A glutamate on one of the target's helices stands out at this site, a negative charge among hydrophobic side chains and several arginines. The target is a RelE/ParE family toxin from a type II toxin-antitoxin system of Betaproteobacteria, and the binder is a nanobody. All structures and binding outcomes here come from computation, not measurement.

Target sequence: MNLVVEAQAQAELNDARDYYLEHASANIARAFLEQFERAVNLLRMHPALGTPVSARLRKLPLRRFPYWLIYRLHGETLSILAVAHQRRRPGYWSRWR

Starting nanobody: QVQLQESGGGLVQAGGSLRLSCAASGRTVSDYSMAWFRQTPGKEREFVAAIFRVTKVELYADSVKGRLTISRGNAKNTVSLQMNVLKPDDTAVYYCAASPFGGESTDRYWGQGTQVTVSS

The two are predicted to dock like this:
């Protein structure tokens, strides 16, 4: 199974990392990134684990952090499309295919 | 399962540079998020730098930001820490760590450490 972290998701990860570095600590930023890596590993093993949000998209919550992983499986490729803060309005990803 | 061995430590004058290397065996470093920690006697190990497996995001402690660079050497199955503009406060034993894919921070594999000493 191929894994792709899309540019939007990568940017959101970088933004979240920088947020936690500035407002908390490097240890908290590290924990956030570790929880992201854990969530991706779960999805590789269980791609249907997340809740459907559209015909092709699913969401999975990160442990300990208020973020959704927005993803899809197409063929053998798992794509992480967004890492969205739960207090942001849902739907900016809903225009995606 | 992965075994880690650090090298490249030594004595250096303040303002100098060192390059630490961490050689892995038993497993491929590309299967892990890799990190460096350091420890002075009587204190807990502190985080220095990490490079994450999936995102390839680099993360640095505030005390070393802009001076240290972590990198992977996949062809040599290594991770390196380039250390520039070293300060006496950087004196410590430096440990390489490998986190299993999807593991918590407490599930790390550790090397034996390499001493870095920065003289004023």
């Amino acid at each position: 199974m191929n894994l792709v972290v899309e540019a939007q998701a990568q940017a959101e990860l970088n933004d979240a990392r920088d947020y936690y570095l500035e407002h908390a600590s490097a240890n908290i930023a590290r924990a956030f990134l570790e929880q992201f890596e854990r969530a991706v590993n779960l999805l590789r093993m269980h791609p249907a684990l997340g809740t459907p949000v559209s015909a092709r998209l699913r969401k999975l919550p990160l442990r300990r952090f208020p973020y959704w992983l927005i993803y899809r499986l197409h063929g053998e490729t798992l794509s992480i499309l967004a890492v969205a803060h739960q207090r942001r309005r849902p739907g900016y990803w809903s225009r995606w295919r | 399962q992965v075994q880690l061995q650090e090298s490249g430590g030594g004595l250096v004058q303040a303002g100098g540079s060192l390059r630490l290397s961490c050689a892995a065996s038993g497993r491929t470093v590309s299967d892990y998020s890799m990190a460096w920690f350091r420890q002075t006697p009587g204190k807990e190990r502190e985080f220095v730098a990490a490079i994450f497996r999936v995102t390839k995001v680099e993360l640095y402690a505030d005390s070393v930001k802009g001076r240290l660079t972590i990198s992977r050497g996949n062809a040599k199955n290594t991770v390196s820490l380039q250390m520039n503009v070293l300060k006496p406060d950087d004196t410590a034993v430096y440990y390489c760590a490998a986190s299993p894919f999807g593991g918590e921070s407490t599930d790390r594999y550790w090397g034996q450490g390499t001493q870095v000493t920065v003289s004023s």

That glutamate is the target's E37, and the nanobody's CDR2 loop gathers around it. Numbering runs sequentially along each chain, not by an antibody scheme. Every edit is to the nanobody, and each design is built on, and compared with, the best design so far.

## Design 1: position 102

Q: G102 in CDR3 only grazes the target's E37, R38 and N41. What does G102R do?

A: Computed binding goes down. The arginine merely brushes the target's N41 and M45, so it probably adds bulk and positive charge near target arginines for little return.

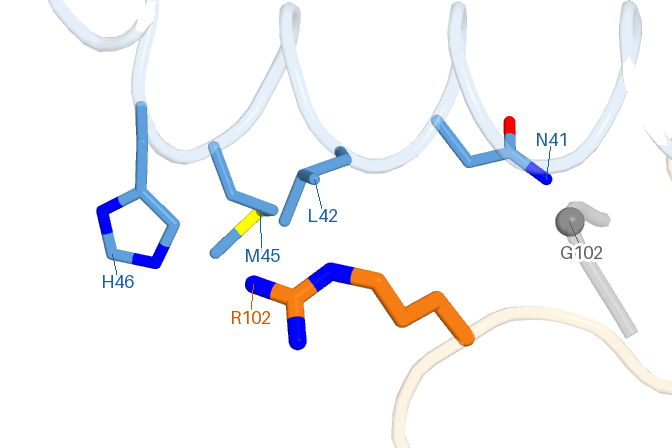
G102R near the target's N41 and M45, with the old binder laid onto the new pose; close-ups show old side chains in gray, new ones in orange and target residues in blue. Dashes in these pictures mark polar contacts in a single prediction; only those that persist from model to model count as bonds in the text.

## Design 2: position 101

Q: F101 in CDR3 rests against the target's V40, N41 and R44. How does F101I fare?

A: It is predicted to bind worse. Isoleucine touches the target's E37 and N41 but misses V40 and R44, and the binder's V54 leaves the target's L3. The shorter side chain seems unable to cover the same surface.

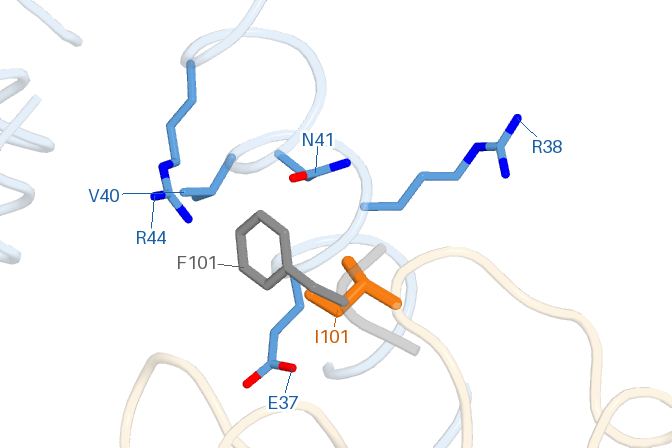
F101I with the target's E37, V40, N41 and R44.

## Design 3: CDR2 and position 99

Q: In CDR2, R53 sits near the target's like-charged R44, T55 lies against L13 and F36 with a backbone hydrogen bond to E37, and E58 has a backbone bond to R17. S99 in CDR3 has no lasting contact. What about R53W, T55S, E58T and S99L?

A: The predicted effect is positive, and all four edits carry forward. W53 only skims the target's E37, but the like-charge pairing is gone. S55 adds a backbone bond to the target's Q10, T58 keeps the one to R17, and L99 settles against E34. Less repulsion and extra packing may both contribute.

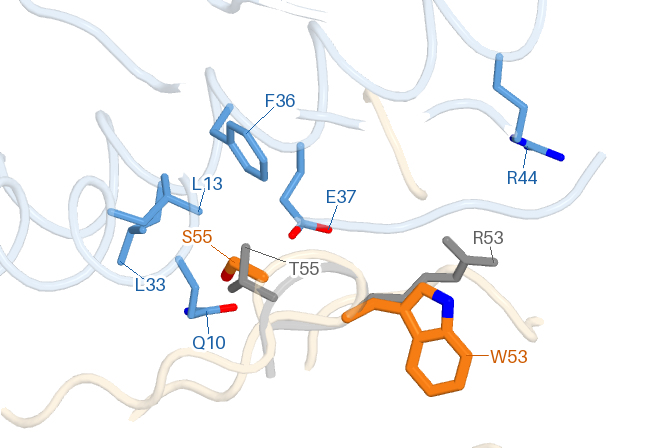
T55S and R53W with the target's Q10, F36, E37 and R44.

## Design 4: position 99

Q: The binder's L99 leans on the target's E34. What happens with L99N?

A: The edit is expected to hurt. Asparagine hardly reaches E34, suggesting that leucine's nonpolar surface is useful against the carbon stem of this glutamate.

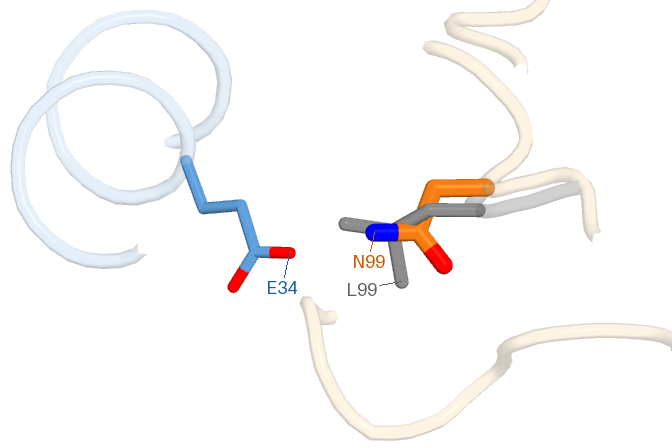
L99N beside the target's E34.

## Design 5: all three loops

Q: D31 in CDR1 has no steady partner. S55 makes backbone bonds to the target's Q10 and E37 and touches F36, F101 covers E37, V40, N41 and R44, and G102 grazes the surface. What do D31T, S55T, F101P and G102S do?

A: Together they are predicted to be harmful. T31 stays clear of the target, and proline retains only N41. The binder's S102 and W53 gain backbone bonds to the target's R38 and E37 respectively, but T55 and T58 lose theirs. The missing ring and the CDR2 changes are both plausible causes.

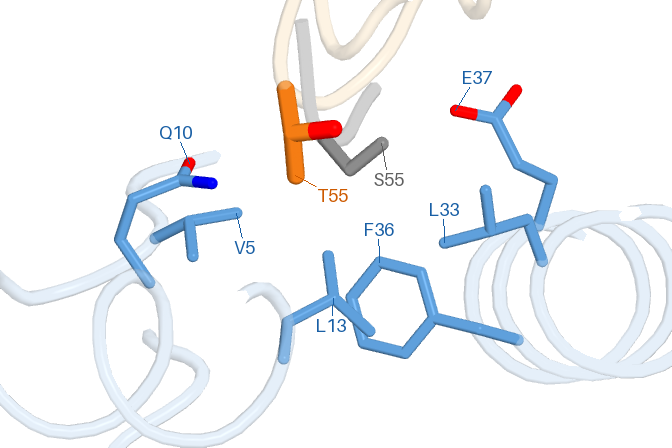
S55T with the target's Q10, L13, F36 and E37.

## Design 6: positions 52, 57 and 105

Q: In CDR2, F52 lies across the target's R30, L33, E34 and E37, and V57 touches R17 and L33. S105 in CDR3 skims E34. How do F52W, V57T and S105G fare?

A: Computed binding goes down sharply. W52 keeps the same partners, T57 hydrogen-bonds to the target's R17, and G105 loses touch. The binder's T58 drops its bond to R17, and its framework F47 leaves the target's A26. The larger ring or the polar threonine may unsettle the fit, though neither is tried alone.

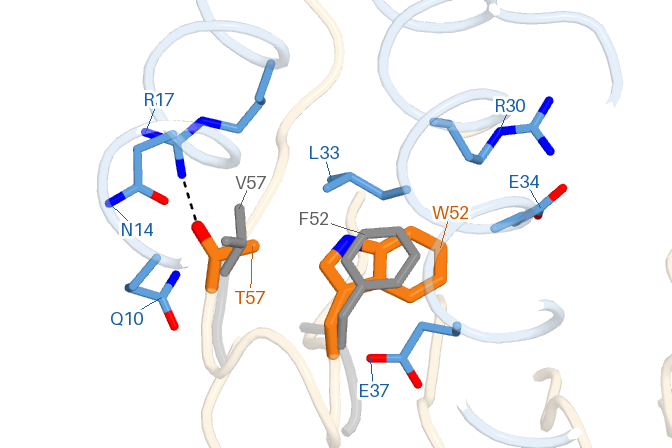
F52W and V57T with the target's R17, R30, L33 and E34.

## Design 7: CDR2 and CDR3

Q: W53 skims the target's E37, L59 in CDR2 nestles among R17, L21, A29 and R30, and F101 spans E37 to R44. R108 in CDR3 forms a salt bridge with E34 but sits near R30. What about W53Y, L59A, F101W and R108Q?

A: This design is predicted to bind worse. Y53 changes little, and W101 keeps its partners while adding a backbone bond to the target's N41. However, A59 barely reaches the target, Q108 loses contact, and the binder's F37 and F52 leave the target's R30. Lost packing around R30 likely outweighs the gains.

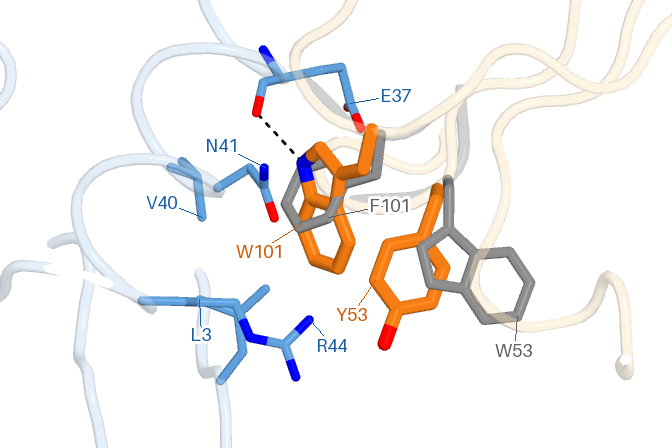
F101W and W53Y with the target's E37, V40, N41 and R44.

## Design 8: position 57

Q: The binder's V57 meets the target's R17 and L33. What does V57W do?

A: The predicted effect is negative. Tryptophan extends to the target's L13 and N14, but the binder's S55 and T58 lose their backbone bonds to Q10 and R17. Despite new contacts elsewhere, the big ring appears to nudge CDR2 out of place.

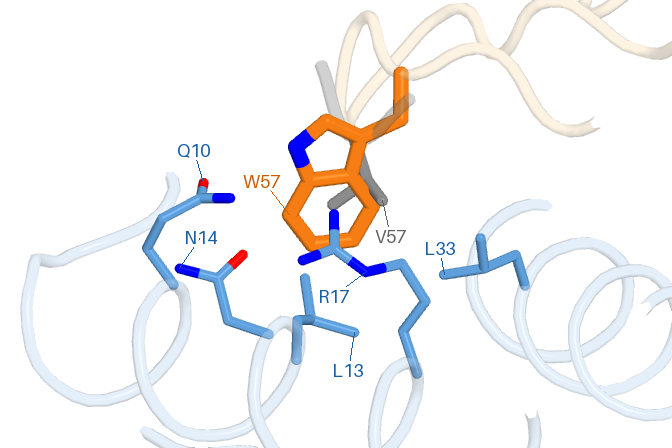
V57W among the target's L13, N14, R17 and L33.

## Design 9: position 99

Q: The binder's L99 rests on the target's acidic E34. How does L99R fare?

A: It is expected to hurt. Arginine keeps the packing and forms a salt bridge with E34, but the binder's E104 loses its bridges to the target's R38 and R63, and S55 loses its backbone bond to E37. The new charge pair may come at the expense of existing ones.

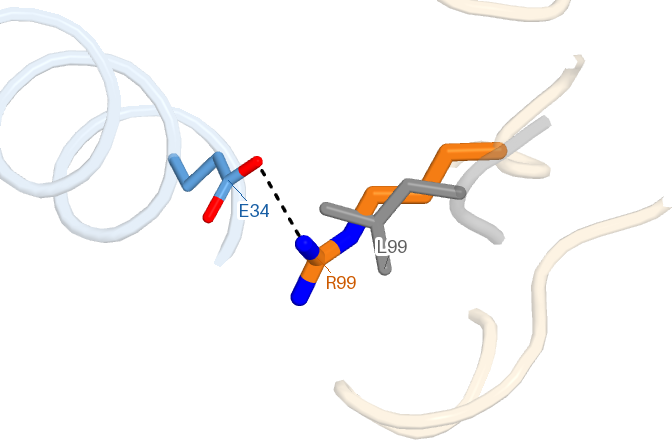
L99R beside the target's E34.

## Design 10: positions 55, 101 and 102

Q: S55 bonds to the target's Q10 and E37, F101 covers E37, V40, N41 and R44, and G102 sits lightly by R38. What follows from S55T, F101Y and G102N?

A: The design is predicted to bind much worse. T55 retains only the target's F36, Y101 only N41, and N102 hardly touches R38. The binder's V57, T58 and E104 also lose contacts. Both loops seem to loosen, with no single edit clearly responsible.

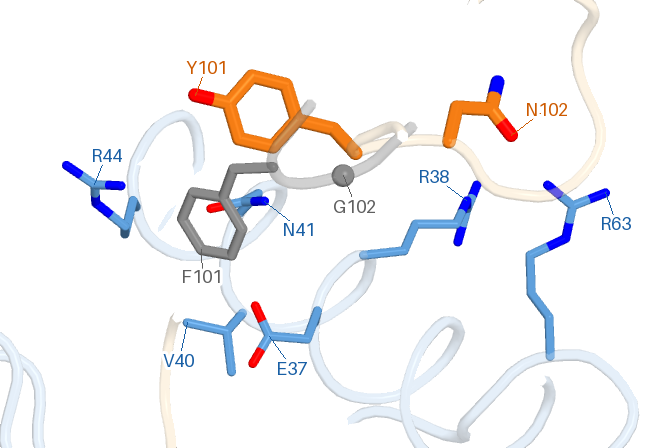
F101Y and G102N with the target's R38, V40, N41 and R44.

## Design 11: position 57

Q: The binder's V57 still touches the target's R17 and L33. What about V57I?

A: The edit is predicted to be helpful and joins the best design so far. Isoleucine adds the target's L13 and N14, just as tryptophan does, but without the losses at neighbouring positions. One extra carbon apparently fills the space without crowding the loop.

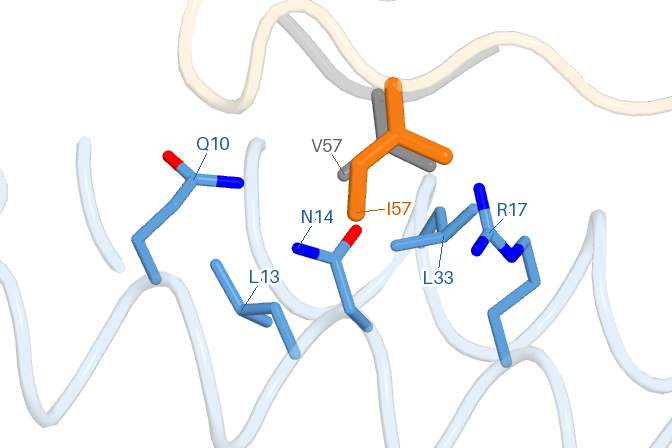
V57I among the target's L13, N14, R17 and L33.

## Design 12: position 54

Q: V54 in CDR2 tucks against the target's L3, F36 and E37, with a backbone bond to E37. What does V54K do?

A: The predicted effect is strongly negative. Lysine keeps only L3 and forms no salt bridge with E37. A long, charged side chain probably fits poorly in this largely hydrophobic spot between strand and helix.

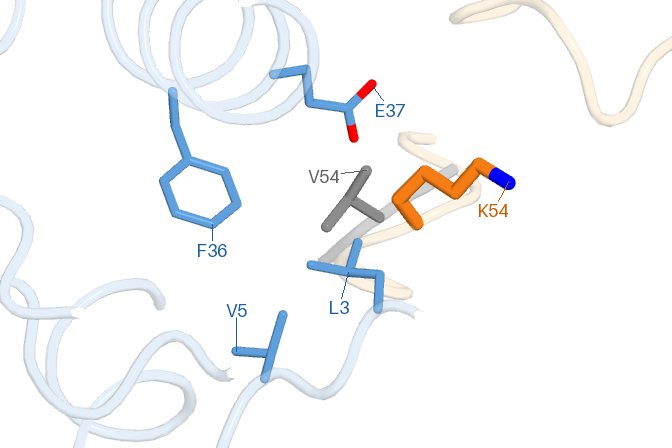
V54K with the target's L3, V5, F36 and E37.

## Design 13: positions 54, 57, 102 and 108

Q: V54 sits by the target's L3, F36 and E37, and I57 by L13, N14, R17 and L33. G102 grazes R38, while R108 pairs with E34. How do V54R, I57Y, G102I and R108Q fare?

A: They are expected to hurt badly. No reliable pose emerges, so there are no new contacts to read. Charge at 54 and a ring at 57 echo earlier setbacks, but their roles here are uncertain.

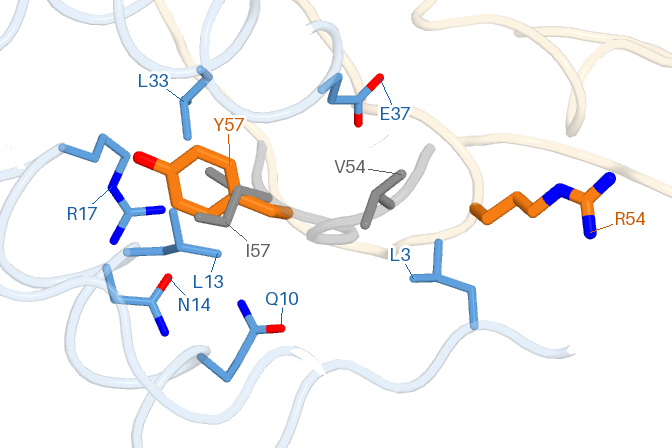
I57Y and V54R, with the variant laid onto the earlier design's pose, near the target's L3, L13, R17 and E37.

## Design 14: CDR1 and CDR2

Q: S33 in CDR1 hydrogen-bonds to the target's E37. S55 and T58 make backbone bonds to Q10 and R17, and L59 sits among R17, L21, A29 and R30. What about S33R, S55W, T58Y and L59Q?

A: Computed binding goes down steeply, and the model cannot place the nanobody with confidence. Crowding is a reasonable guess, since small residues at the interface become large ones, but any of the edits could be responsible.

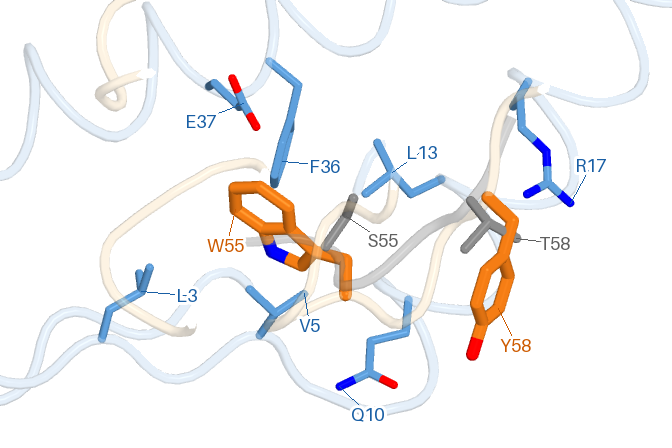
S55W and T58Y with the target's Q10, R17, F36 and E37.

## Design 15: position 106

Q: T106 in CDR3 has no lasting contact with the target. What does T106L do?

A: It is predicted to be harmless, with binding about the same, and is not kept. Leucine reaches the target's R38, but this contact evidently adds little.

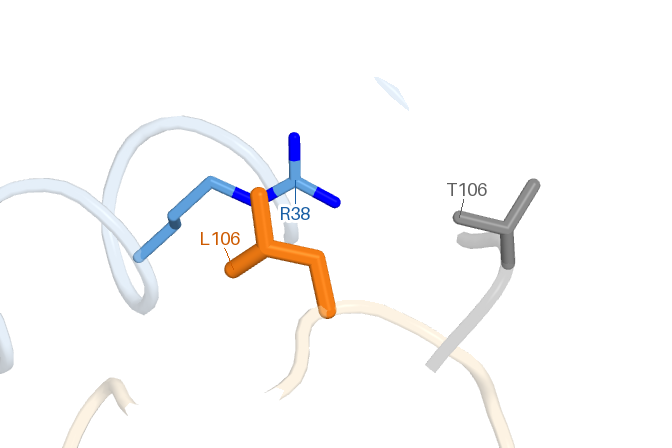
T106L near the target's R38, with the old binder laid onto the new pose.

## Design 16: positions 32, 102 and 108

Q: Y32 in CDR1 has no steady partner, G102 grazes the target's E37, R38 and N41, and R108 pairs with E34 while sitting near R30. How do Y32I, G102S and R108Y fare?

A: This design is predicted to bind better, and all three edits stay. Y108 hydrogen-bonds to the target's R30 and E34 and lies against E34. I32 makes no steady contact, and S102 only brushes R38. The binder's F101 trades packing against the target's N41 for a backbone bond, and G103 gains one to R38. Engaging both charges without repulsion is an appealing explanation, though the tyrosine is never tried alone.

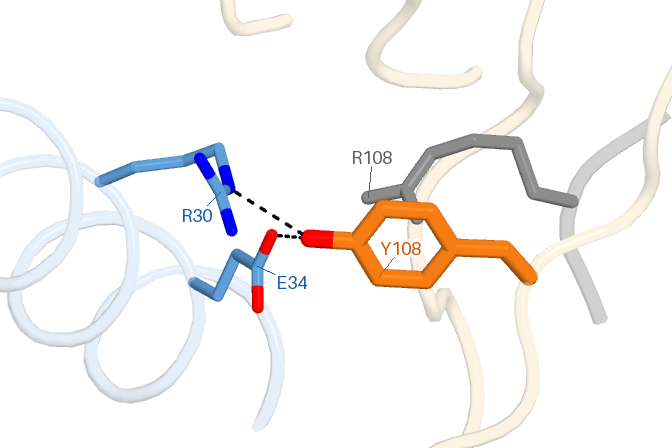
R108Y with the target's R30 and E34.

## What this target wants

The best design overall is design 16, carrying Y32I, R53W, T55S, V57I, E58T, S99L, G102S and R108Y. It is predicted to bind far better than the starting nanobody, and its modelled interface is confident.

Final nanobody: QVQLQESGGGLVQAGGSLRLSCAASGRTVSDISMAWFRQTPGKEREFVAAIFWVSKITLYADSVKGRLTISRGNAKNTVSLQMNVLKPDDTAVYYCAALPFSGESTDYYWGQGTQVTVSS

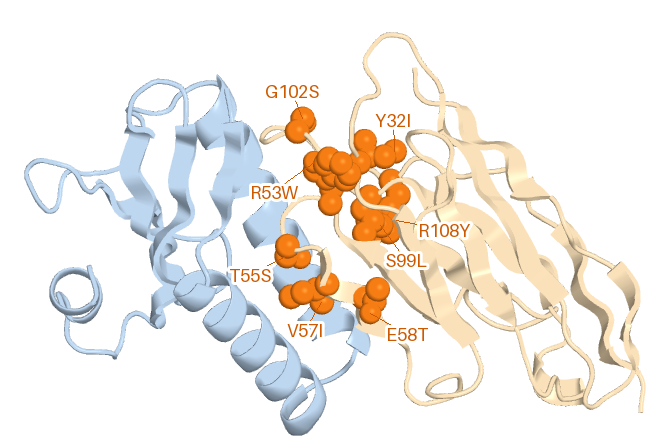
The whole final complex, with the target in pale blue, the binder in pale orange and side chains that differ from the start as orange spheres.

The predictions favor a snug, mostly hydrophobic CDR2. The binder's F52 lies along the target's helix from R30 to E37, V54 sits by L3 and F36, I57 reaches L13 and L33, and L59 meets L21 and A29. Framework F37 and F47 add packing against the target's R30. The target's E37 takes hydrogen bonds from the binder's small S33 and S55 and through a backbone bond with V54.

In CDR3, the predictions favor leucine at 99, phenylalanine over isoleucine at 101, and a small residue at 102. Tyrosine at 108 appears to suit the target's oppositely charged R30 and E34, though that evidence comes from combined edits.

They disfavor positive charge at binder positions 54, 99 and 102, and a bulky ring at 57. On this target, a new contact or salt bridge seems most useful when it leaves the surrounding packing and backbone hydrogen bonds in place.